# Shaping a nanobody to the surface of PemK

A protein surface that mixes hydrocarbon with charges of both signs poses a problem: a binder must cover the nonpolar groups while finding partners for the polar groups it takes out of water. The site considered here, on the bacterial growth inhibitor PemK, is of this kind, and the binder is a nanobody. All structures and binding outcomes below come from computation, and none has been measured.

Target: MGRLSGTIHPTLYGGDRRLDGQLKRGSVVTVAALGDYGKLRPAVVVQSDFFREHPSITLCLITSDLRDTPRFRLTVHPSPENGLQRPSQIMVDKIMTVSRDKMRDVIGRLDDKTMVEVNRTLALWVVLVNLLLPHC

Starting nanobody: QVQLQESGGGLVQPGGSLRLSCAASGDISSIVTAGWYRQSPGKQRELVATILRSGETYHVYSVKGRFTISRENAKNAWYLQMNSLKPEDTGVYYCHAILRTWTRSWGQGTQVTVSS

Backbone model:
Amino acid sequence: MGRLSGTIHPTLYGGDRRLDGQLKRGSVVTVAALGDYGKLRPAVVVQSDFFREHPSITLCLITSDLRDTPRFRLTVHPSPENGLQRPSQIMVDKIMTVSRDKMRDVIGRLDDKTMVEVNRTLALWVVLVNLLLPHC
Amino acid sequence: QVQLQESGGGLVQPGGSLRLSCAASGDISSIVTAGWYRQSPGKQRELVATILRSGETYHVYSVKGRFTISRENAKNAWYLQMNSLKPEDTGVYYCHAILRTWTRSWGQGTQVTVSS
């Protein structure tokens, strides 16, 4: 009698136009700046899979313009699995929510170790865990 | 620069099958992902399926179990096997590649029409 507890019915958020069920938190995707005509930007999905039927998707941008800002950027090296072509950084401070129509392509996925670091950095960025020193 | 050319479109009855082919030429090594998009009447182009450099595939939910993307590296080609076609699959199908410069390359499009 145990139904799929915690599973959202596929049609709750606007029918069957959602991406492949293999799209998950940690997928590396491209985002179009101006429909399909503009420059694509790589990004990692950070939205909980619980909300996979939602018409919007929340992601962090990825850049190959490397900077020494380790508090909110995570360095990722290219691999066949993640689809990146050069050393890159996940910019946790560039978290954004877009319509799923703006997310066009899946190019890979990040490994679990990297996603643990993303989770921790996001928790700091949005103050879900108070790891900052208190002001006296 | 990458050039893409589709073939295999046509008219088919509901429940029928088609196989689309995409031939790539030019700077093949610059291709990061290969895939297929479609444009239904009155809609924007939408992703149908993609195949990654690792060989992993992704299909949108509406075609999962019916369509299969595959790649033949020796021919610089990829394919979309479309089974159990429905009228809502009607549209122009484009082969598509993401290049390492984070730009797209598109084919010219091939019409697929599913009607009785």
């Amino acid at each position: 009698m145990g139904r799929l507890s915690g599973t959202i019915h596929p049609t709750l958020y606007g029918g069957d136009r959602r991406l492949d069920g293999q799209l998950k938190r940690g997928s590396v995707v491209t985002v179009a700046a101006l429909g399909d005509y503009g420059k694509l930007r790589p990004a990692v999905v950070v939205q909980s899979d619980f909300f996979r039927e939602h018409p919007s998707i929340t992601l962090c941008l990825i850049t190959s313009d490397l900077r020494d800002t380790p508090r909110f950027r995570l360095t990722v090296h290219p691999s066949p699995e993640n689809g990146l072509q050069r050393p890159s950084q996940i910019m946790v401070d560039k978290i954004m929510t877009v319509s799923r129509d703006k997310m066009r392509d899946v190019i890979g996925r990040l490994d679990d170790k990297t996603m643990v670091e993303v989770n921790r950095t996001l928790a700091l960025w949005v103050v879900l865990v108070n790891l900052l020193l208190p002001h006296c | 620069q990458v050039q893409l050319q589709e073939s295999g479109g046509g008219l088919v009855q509901p429940g029928g099958s088609l196989r689309l082919s995409c031939a790539a030429s030019g700077d093949i090594s610059s291709i990061v992902t290969a895939g297929w998009y479609r444009q239904s009447p009155g809609k924007q182009r939408e992703l149908v399926a993609t195949i990654l450099r690792s060989g992993e595939t992704y299909h949108v939910y509406s075609v999962k179990g019916r369509f299969t993307i595959s790649r033949e590296n020796a021919k610089n080609a990829w394919y979309l096997q479309m089974n159990s076609l429905k009228p809502e699959d009607t549209g122009v199908y484009y082969c598509h590649a993401i290049l390492r410069t984070w730009t797209r390359s598109w084919g010219q499009g091939t019409q697929v029409t599913v009607s009785s």

Numbering runs sequentially along each chain, without an antibody scheme. Swaps are always in the binder, and each variant is compared with the current lead, initially the starting nanobody.

## L to P at position 52, E to D at 56, R to G at 104

In CDR2, binder L52 rests against target I107, and E56 forms a salt bridge with target R109. In CDR3, binder R104 pairs with target D36 and D105 but lies near the like charge of target R104. With all three swapped, the modelled interface deteriorates sharply, and no reliable placement emerges. A constrained backbone, a shortened acid and lost salt bridges are all possible causes.

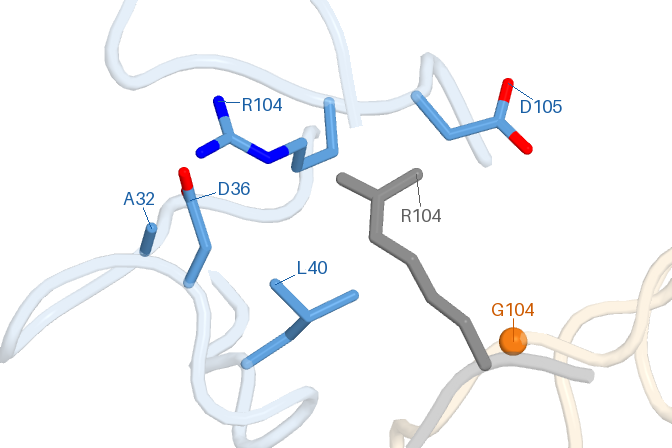
R to G at position 104 near target D36, L40, R104 and D105, with the old side chain gray, the new orange and target residues blue. The close-ups each come from a single predicted structure, whose polar contacts are dashed; some don't hold up in repeat predictions, and the text doesn't count them.

## T to R at position 103

Binder T103, in CDR3, has no persistent target contact. With arginine there, predicted binding is essentially unchanged, and the swap is not kept. The new side chain reaches target K39, while binder R53 gains a hydrogen bond to target Q85 and binder R104 loses its bridge to target D36. These changes may cancel.

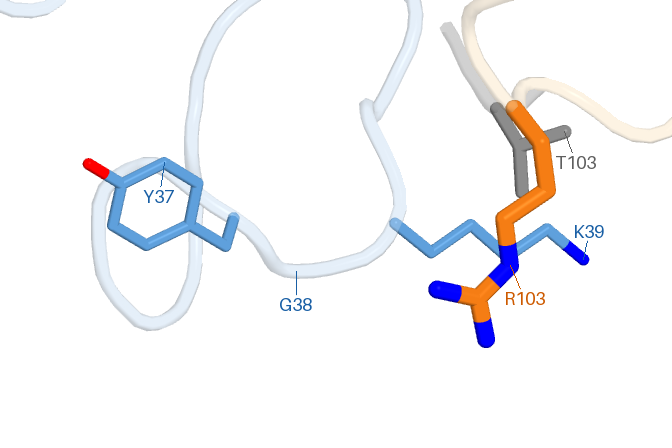
T to R at position 103, with target Y37, G38 and K39.

## S to G at position 54

Binder S54, in CDR2, only grazes target P80. The glycine variant is far inferior by the score and has no dependable pose. So light a contact does not explain the loss; glycine may instead loosen the loop.

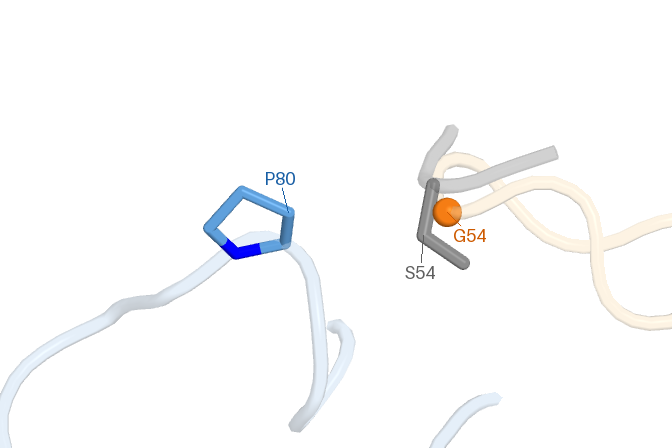
S to G at position 54, beside target P80.

## L to V at position 52

Valine replaces the leucine that meets target I107. The predicted effect is positive, and this variant becomes the current lead. V52 retains the contact, binder R53 hydrogen-bonds to target Q85, and binder Y61 gains a backbone hydrogen bond with target R18, although the bridge to target D36 disappears. The smaller hydrophobe plausibly lets neighbouring residues settle more favorably.

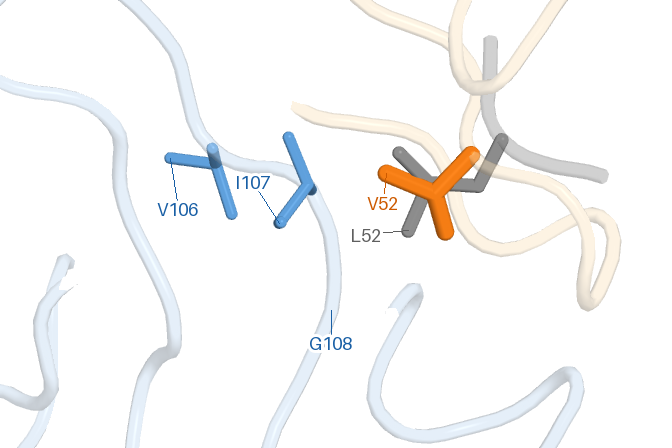
L to V at position 52, with target V106, I107 and G108.

## E to D at position 56, R to E at 104

Binder E56 pairs with target R109, while binder R104 bridges to target D105 and touches target L40 and R104. Shortening the first and reversing the charge of the second leaves the variant far behind in the prediction. The model cannot place it with confidence, and either swap could be responsible.

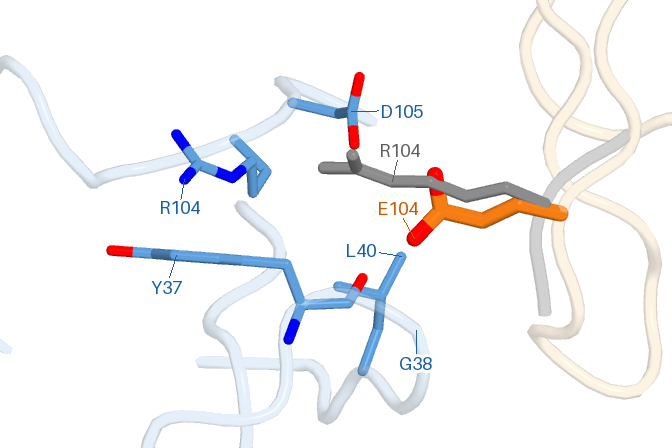
R to E at position 104, overlaid on the earlier pose, with target Y37, L40, R104 and D105.

## E to D at position 56, T to D at 101, R to A at 104

The same two salt-bridging binder residues change, along with T101, a CDR3 residue with no regular partner. Predicted binding is weaker. Neither D56 nor A104 holds a target contact, and D101 merely brushes target K39. Binder H96 gains a hydrogen bond to target D105, evidently too little compensation. Aspartate, one methylene shorter than glutamate, seems unable to reach target R109.

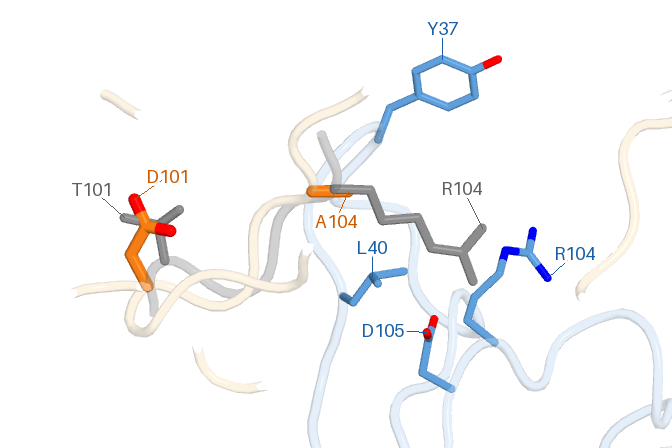
R to A at position 104 and T to D at 101, with target Y37, L40, R104 and D105.

## E to Q at position 56, I to Y at 98, R to S at 104

Binder I98, in CDR3, sits against target T30, L40 and D105. It becomes aromatic as positions 56 and 104 lose their charges. The variant is greatly inferior by the score, with no trustworthy pose. Tyrosine may crowd the interface, but the removal of the salt bridges could equally account for this.

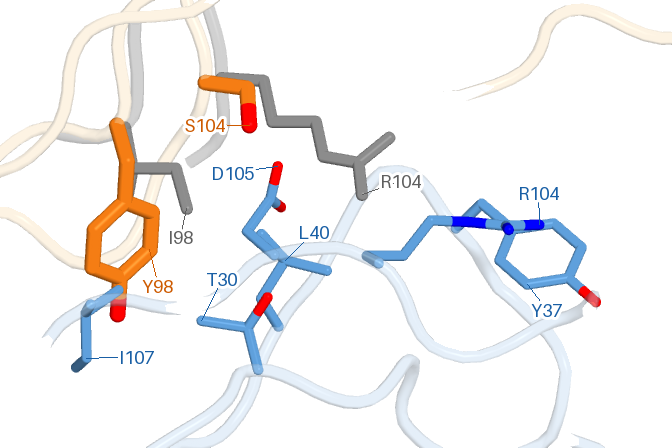
I to Y at position 98 and R to S at 104, overlaid on the earlier pose, with target T30, L40, D105 and I107.

## R to E at positions 100 and 104

Binder R100, in CDR3, leans on target Q85, and binder R104 is attracted by target D105 but faces target R104. With both made acidic, the modelled interface improves, giving a new current lead. E100 keeps the Q85 contact, E104 forms a salt bridge with target R104, and binder T33 now hydrogen-bonds to target D105. Turning repulsion into attraction is a likely contributor, though neither swap is isolated. Since E104 works here, suspicion for its earlier poor showing falls on the accompanying D56.

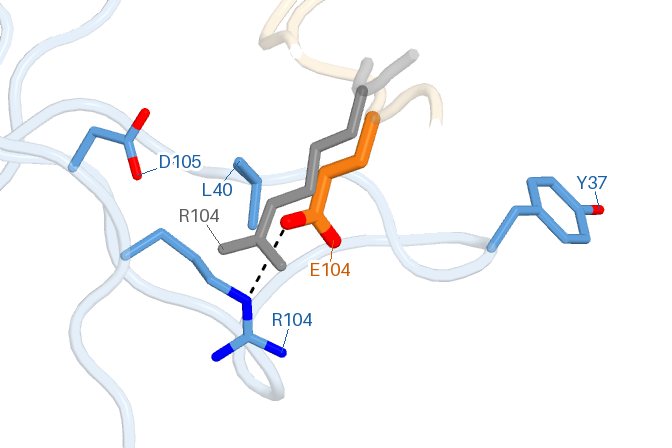
R to E at position 104, with target Y37, L40, R104 and D105.

## Y to I at position 58, I to L at 98, T to V at 101

Binder Y58, in CDR2, covers target G21, Q22 and V106; I98 meets target T30, L40 and D105; T101 skims target K39. After these swaps, predicted binding is much weaker. I58 loses G21, L98 retains only T30, and V101 scarcely reaches target R86. In CDR1, binder V32 also leaves target I107. Thinner packing, perhaps from losing the broad aromatic ring, is a reasonable explanation.

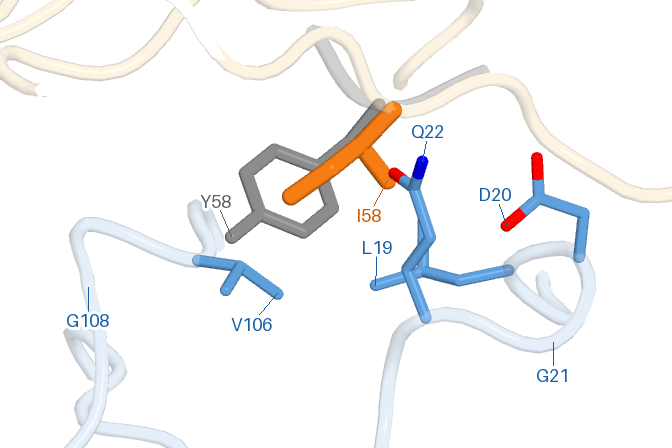
Y to I at position 58, with target G21, Q22 and V106.

## T to Q at position 50, R to G at 53, Y to F at 58

Within CDR2, binder T50 touches target D105, R53 lightly meets target Q85, and Y58 lies over target G21, Q22 and V106. The triple variant comes out behind in the prediction. Q50 hydrogen-bonds to target D105 and the V106 backbone, F58 trades target G21 for L19, and G53 just reaches target P80. However, binder T33 loses target D105 and I107, and binder E104 approaches the like charge of D105. The added bonds may come at the expense of existing ones.

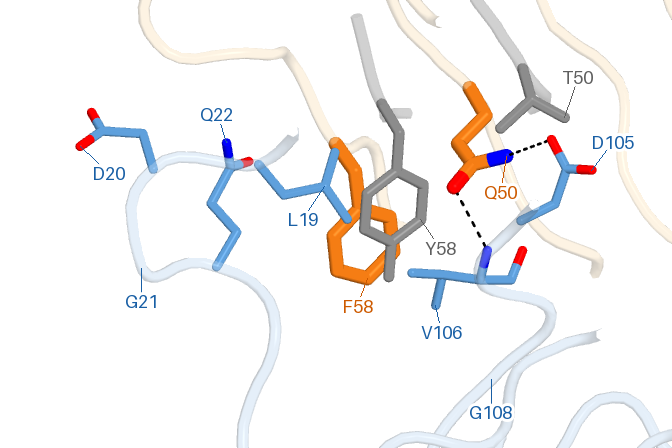
Y to F at position 58 and T to Q at 50, with target L19, Q22, D105 and V106.

## T to H at position 50, W to I at 102

Binder T50 abuts target D105. W102, in CDR3, spreads across target T30, K39, L40, P42, Q85 and I107, and bonds backbone to backbone with L40. The predicted effect of swapping both is strongly negative, leaving no credible pose. Isoleucine probably cannot fill the space of the indole ring, although histidine may also fit poorly.

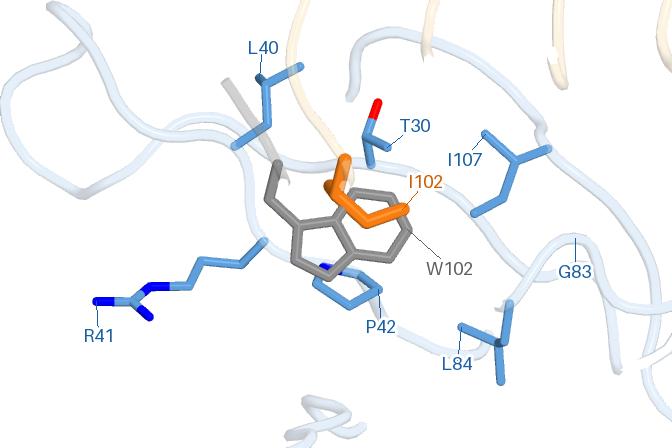
W to I at position 102, with target T30, L40, P42 and I107.

## T to N at position 50, R to Q at 53, I to L at 98

Binder T50 and I98 both contact target D105, the latter also meeting T30 and L40, while R53 only glances off target Q85. This variant is superior by the score and takes over as the current lead. N50 stays against target D105 and hydrogen-bonds to the V106 backbone, Q53 hydrogen-bonds to target Q85, and L98 gives up target L40. The amides probably help by satisfying polar groups, with asparagine perhaps fitting more easily than the longer Q50.

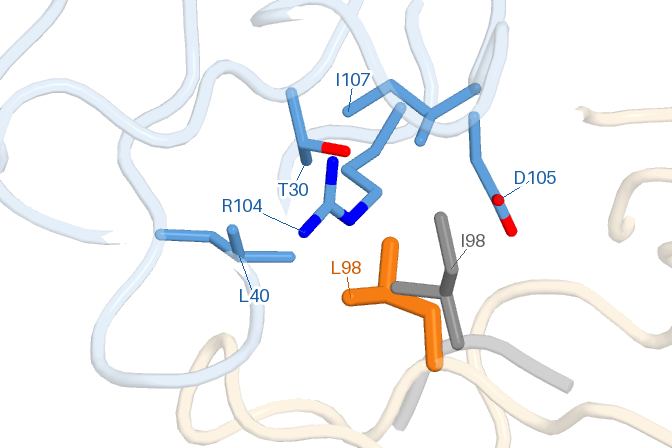
I to L at position 98, with target T30, L40 and D105.

## N to D at position 50

Aspartate replaces the binder amide that lies beside target D105 and bonds to the V106 backbone. The modelled interface deteriorates severely, and the pose becomes uncertain. Because the shape hardly changes, the likely cause is chemical: a hydrogen-bond donor is lost and a negative charge arrives next to another.

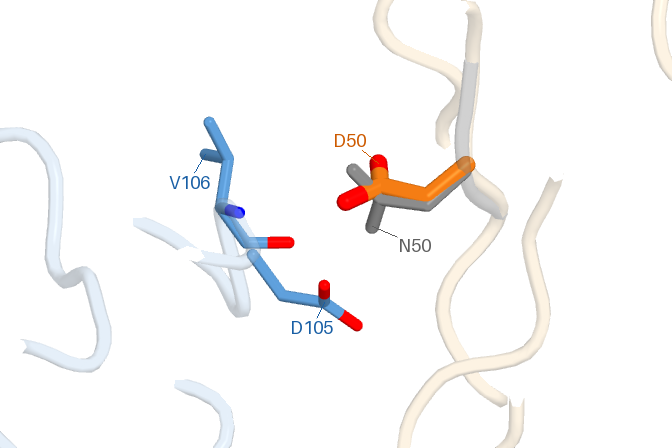
N to D at position 50, overlaid on the earlier pose, with target D105 and V106.

## L to I at position 98, T to R at 103

Binder L98 contacts target T30 and D105, whereas T103 has no lasting partner. The variant comes out level in the prediction, so the current lead stands. The pose shifts: I98 regains target L40, R103 meets target K39 and bonds to the backbone of target Y37, and binder E104 bonds backbone to backbone with target G38. Placing arginine beside lysine may offset these additions.

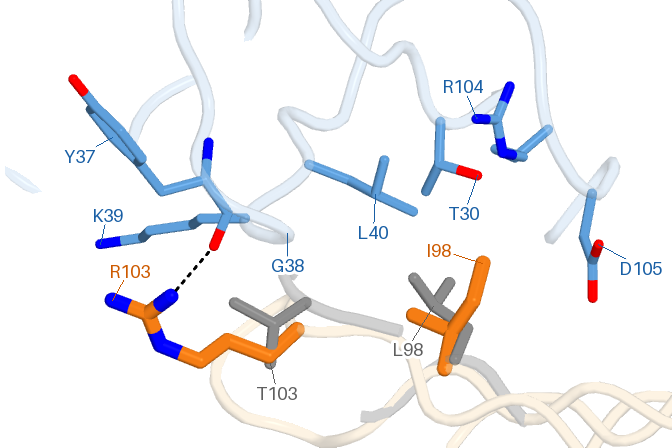
L to I at position 98 and T to R at 103, with the old binder overlaid on the new pose, near target Y37, G38, K39 and L40.

## S to T at position 54, Y to H at 58, L to Y at 98

Binder S54 now rests on target P80, Y58 on target V106, and L98 on target T30 and D105. With all three swapped, predicted binding is far weaker and no convincing pose remains. Tyrosine at 98 again accompanies a large loss, suggesting limited room, but a branched T54 or a smaller, more polar H58 could contribute.

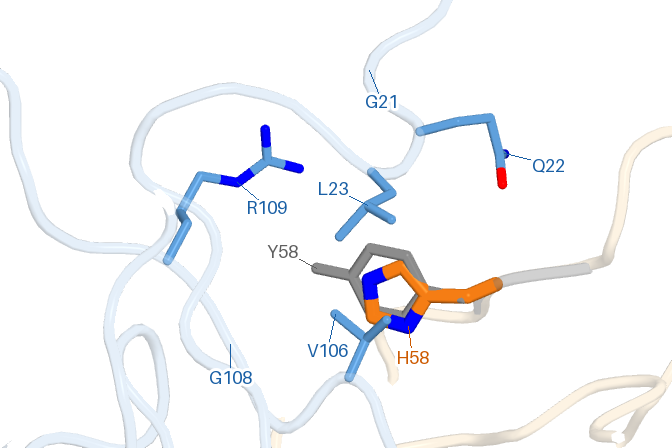
Y to H at position 58, overlaid on the earlier pose, with target Q22, V106 and R109.

## L to I at position 98

Here the binder leucine against target T30 and D105 changes alone. The predicted effect is neutral, and L98 stays. Isoleucine adds contact with target L40, yet the isomers appear interchangeable. The earlier gain therefore probably comes from N50, Q53 or both.

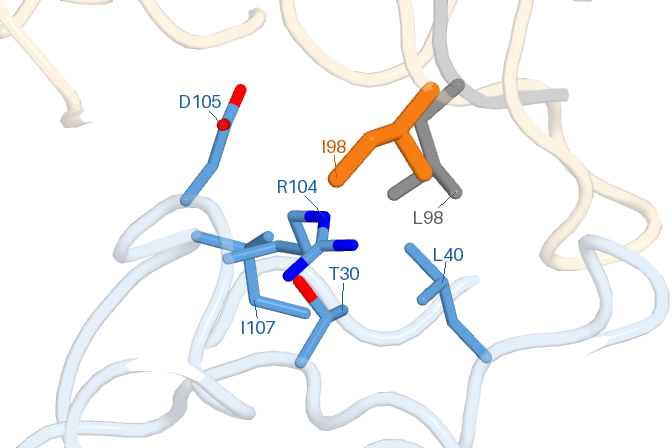
L to I at position 98, with target T30, L40 and D105.

## The resulting nanobody

The best design carries N50, V52, Q53, L98, E100 and E104. It is far superior to the start by the score, and its interface is predicted with confidence.

Final nanobody: QVQLQESGGGLVQPGGSLRLSCAASGDISSIVTAGWYRQSPGKQRELVANIVQSGETYHVYSVKGRFTISRENAKNAWYLQMNSLKPEDTGVYYCHALLETWTESWGQGTQVTVSS

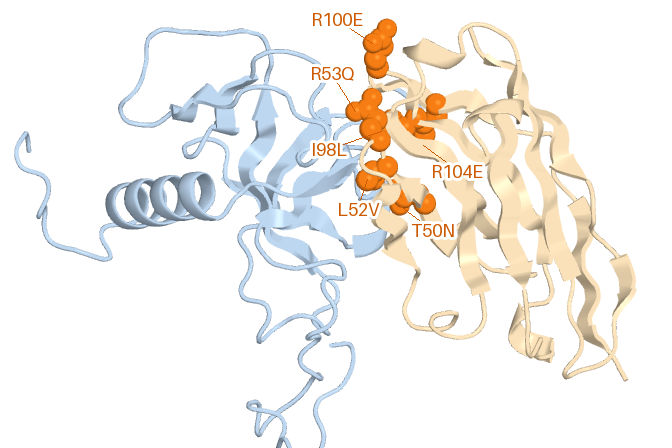
The final complex, with the target pale blue, the binder pale orange and side chains that differ from the start as orange spheres.

## What this site asks of a binder

The predictions favor tryptophan at binder position 102, covering target T30, L40, P42 and I107, supported by compact hydrophobes: valine at 52 and leucine or isoleucine at 98. They also favor retaining binder Y58 over target V106, although it is never changed alone.

The preferred polar arrangement places glutamates at binder positions 56 and 104, opposite target R109 and R104. Neutral donors, binder T33 and Y37, serve target D105, while binder N50 bonds to the target V106 backbone and Q53 to target Q85.

The clearest things to avoid are aspartate at 50 and glycine at 54, each predicted to be very damaging on its own. Shortening or neutralizing E56, placing tyrosine at 98 and shrinking W102 are disfavored only in combinations, so those warnings are less certain. Extra contacts from position 103 bring no predicted gain.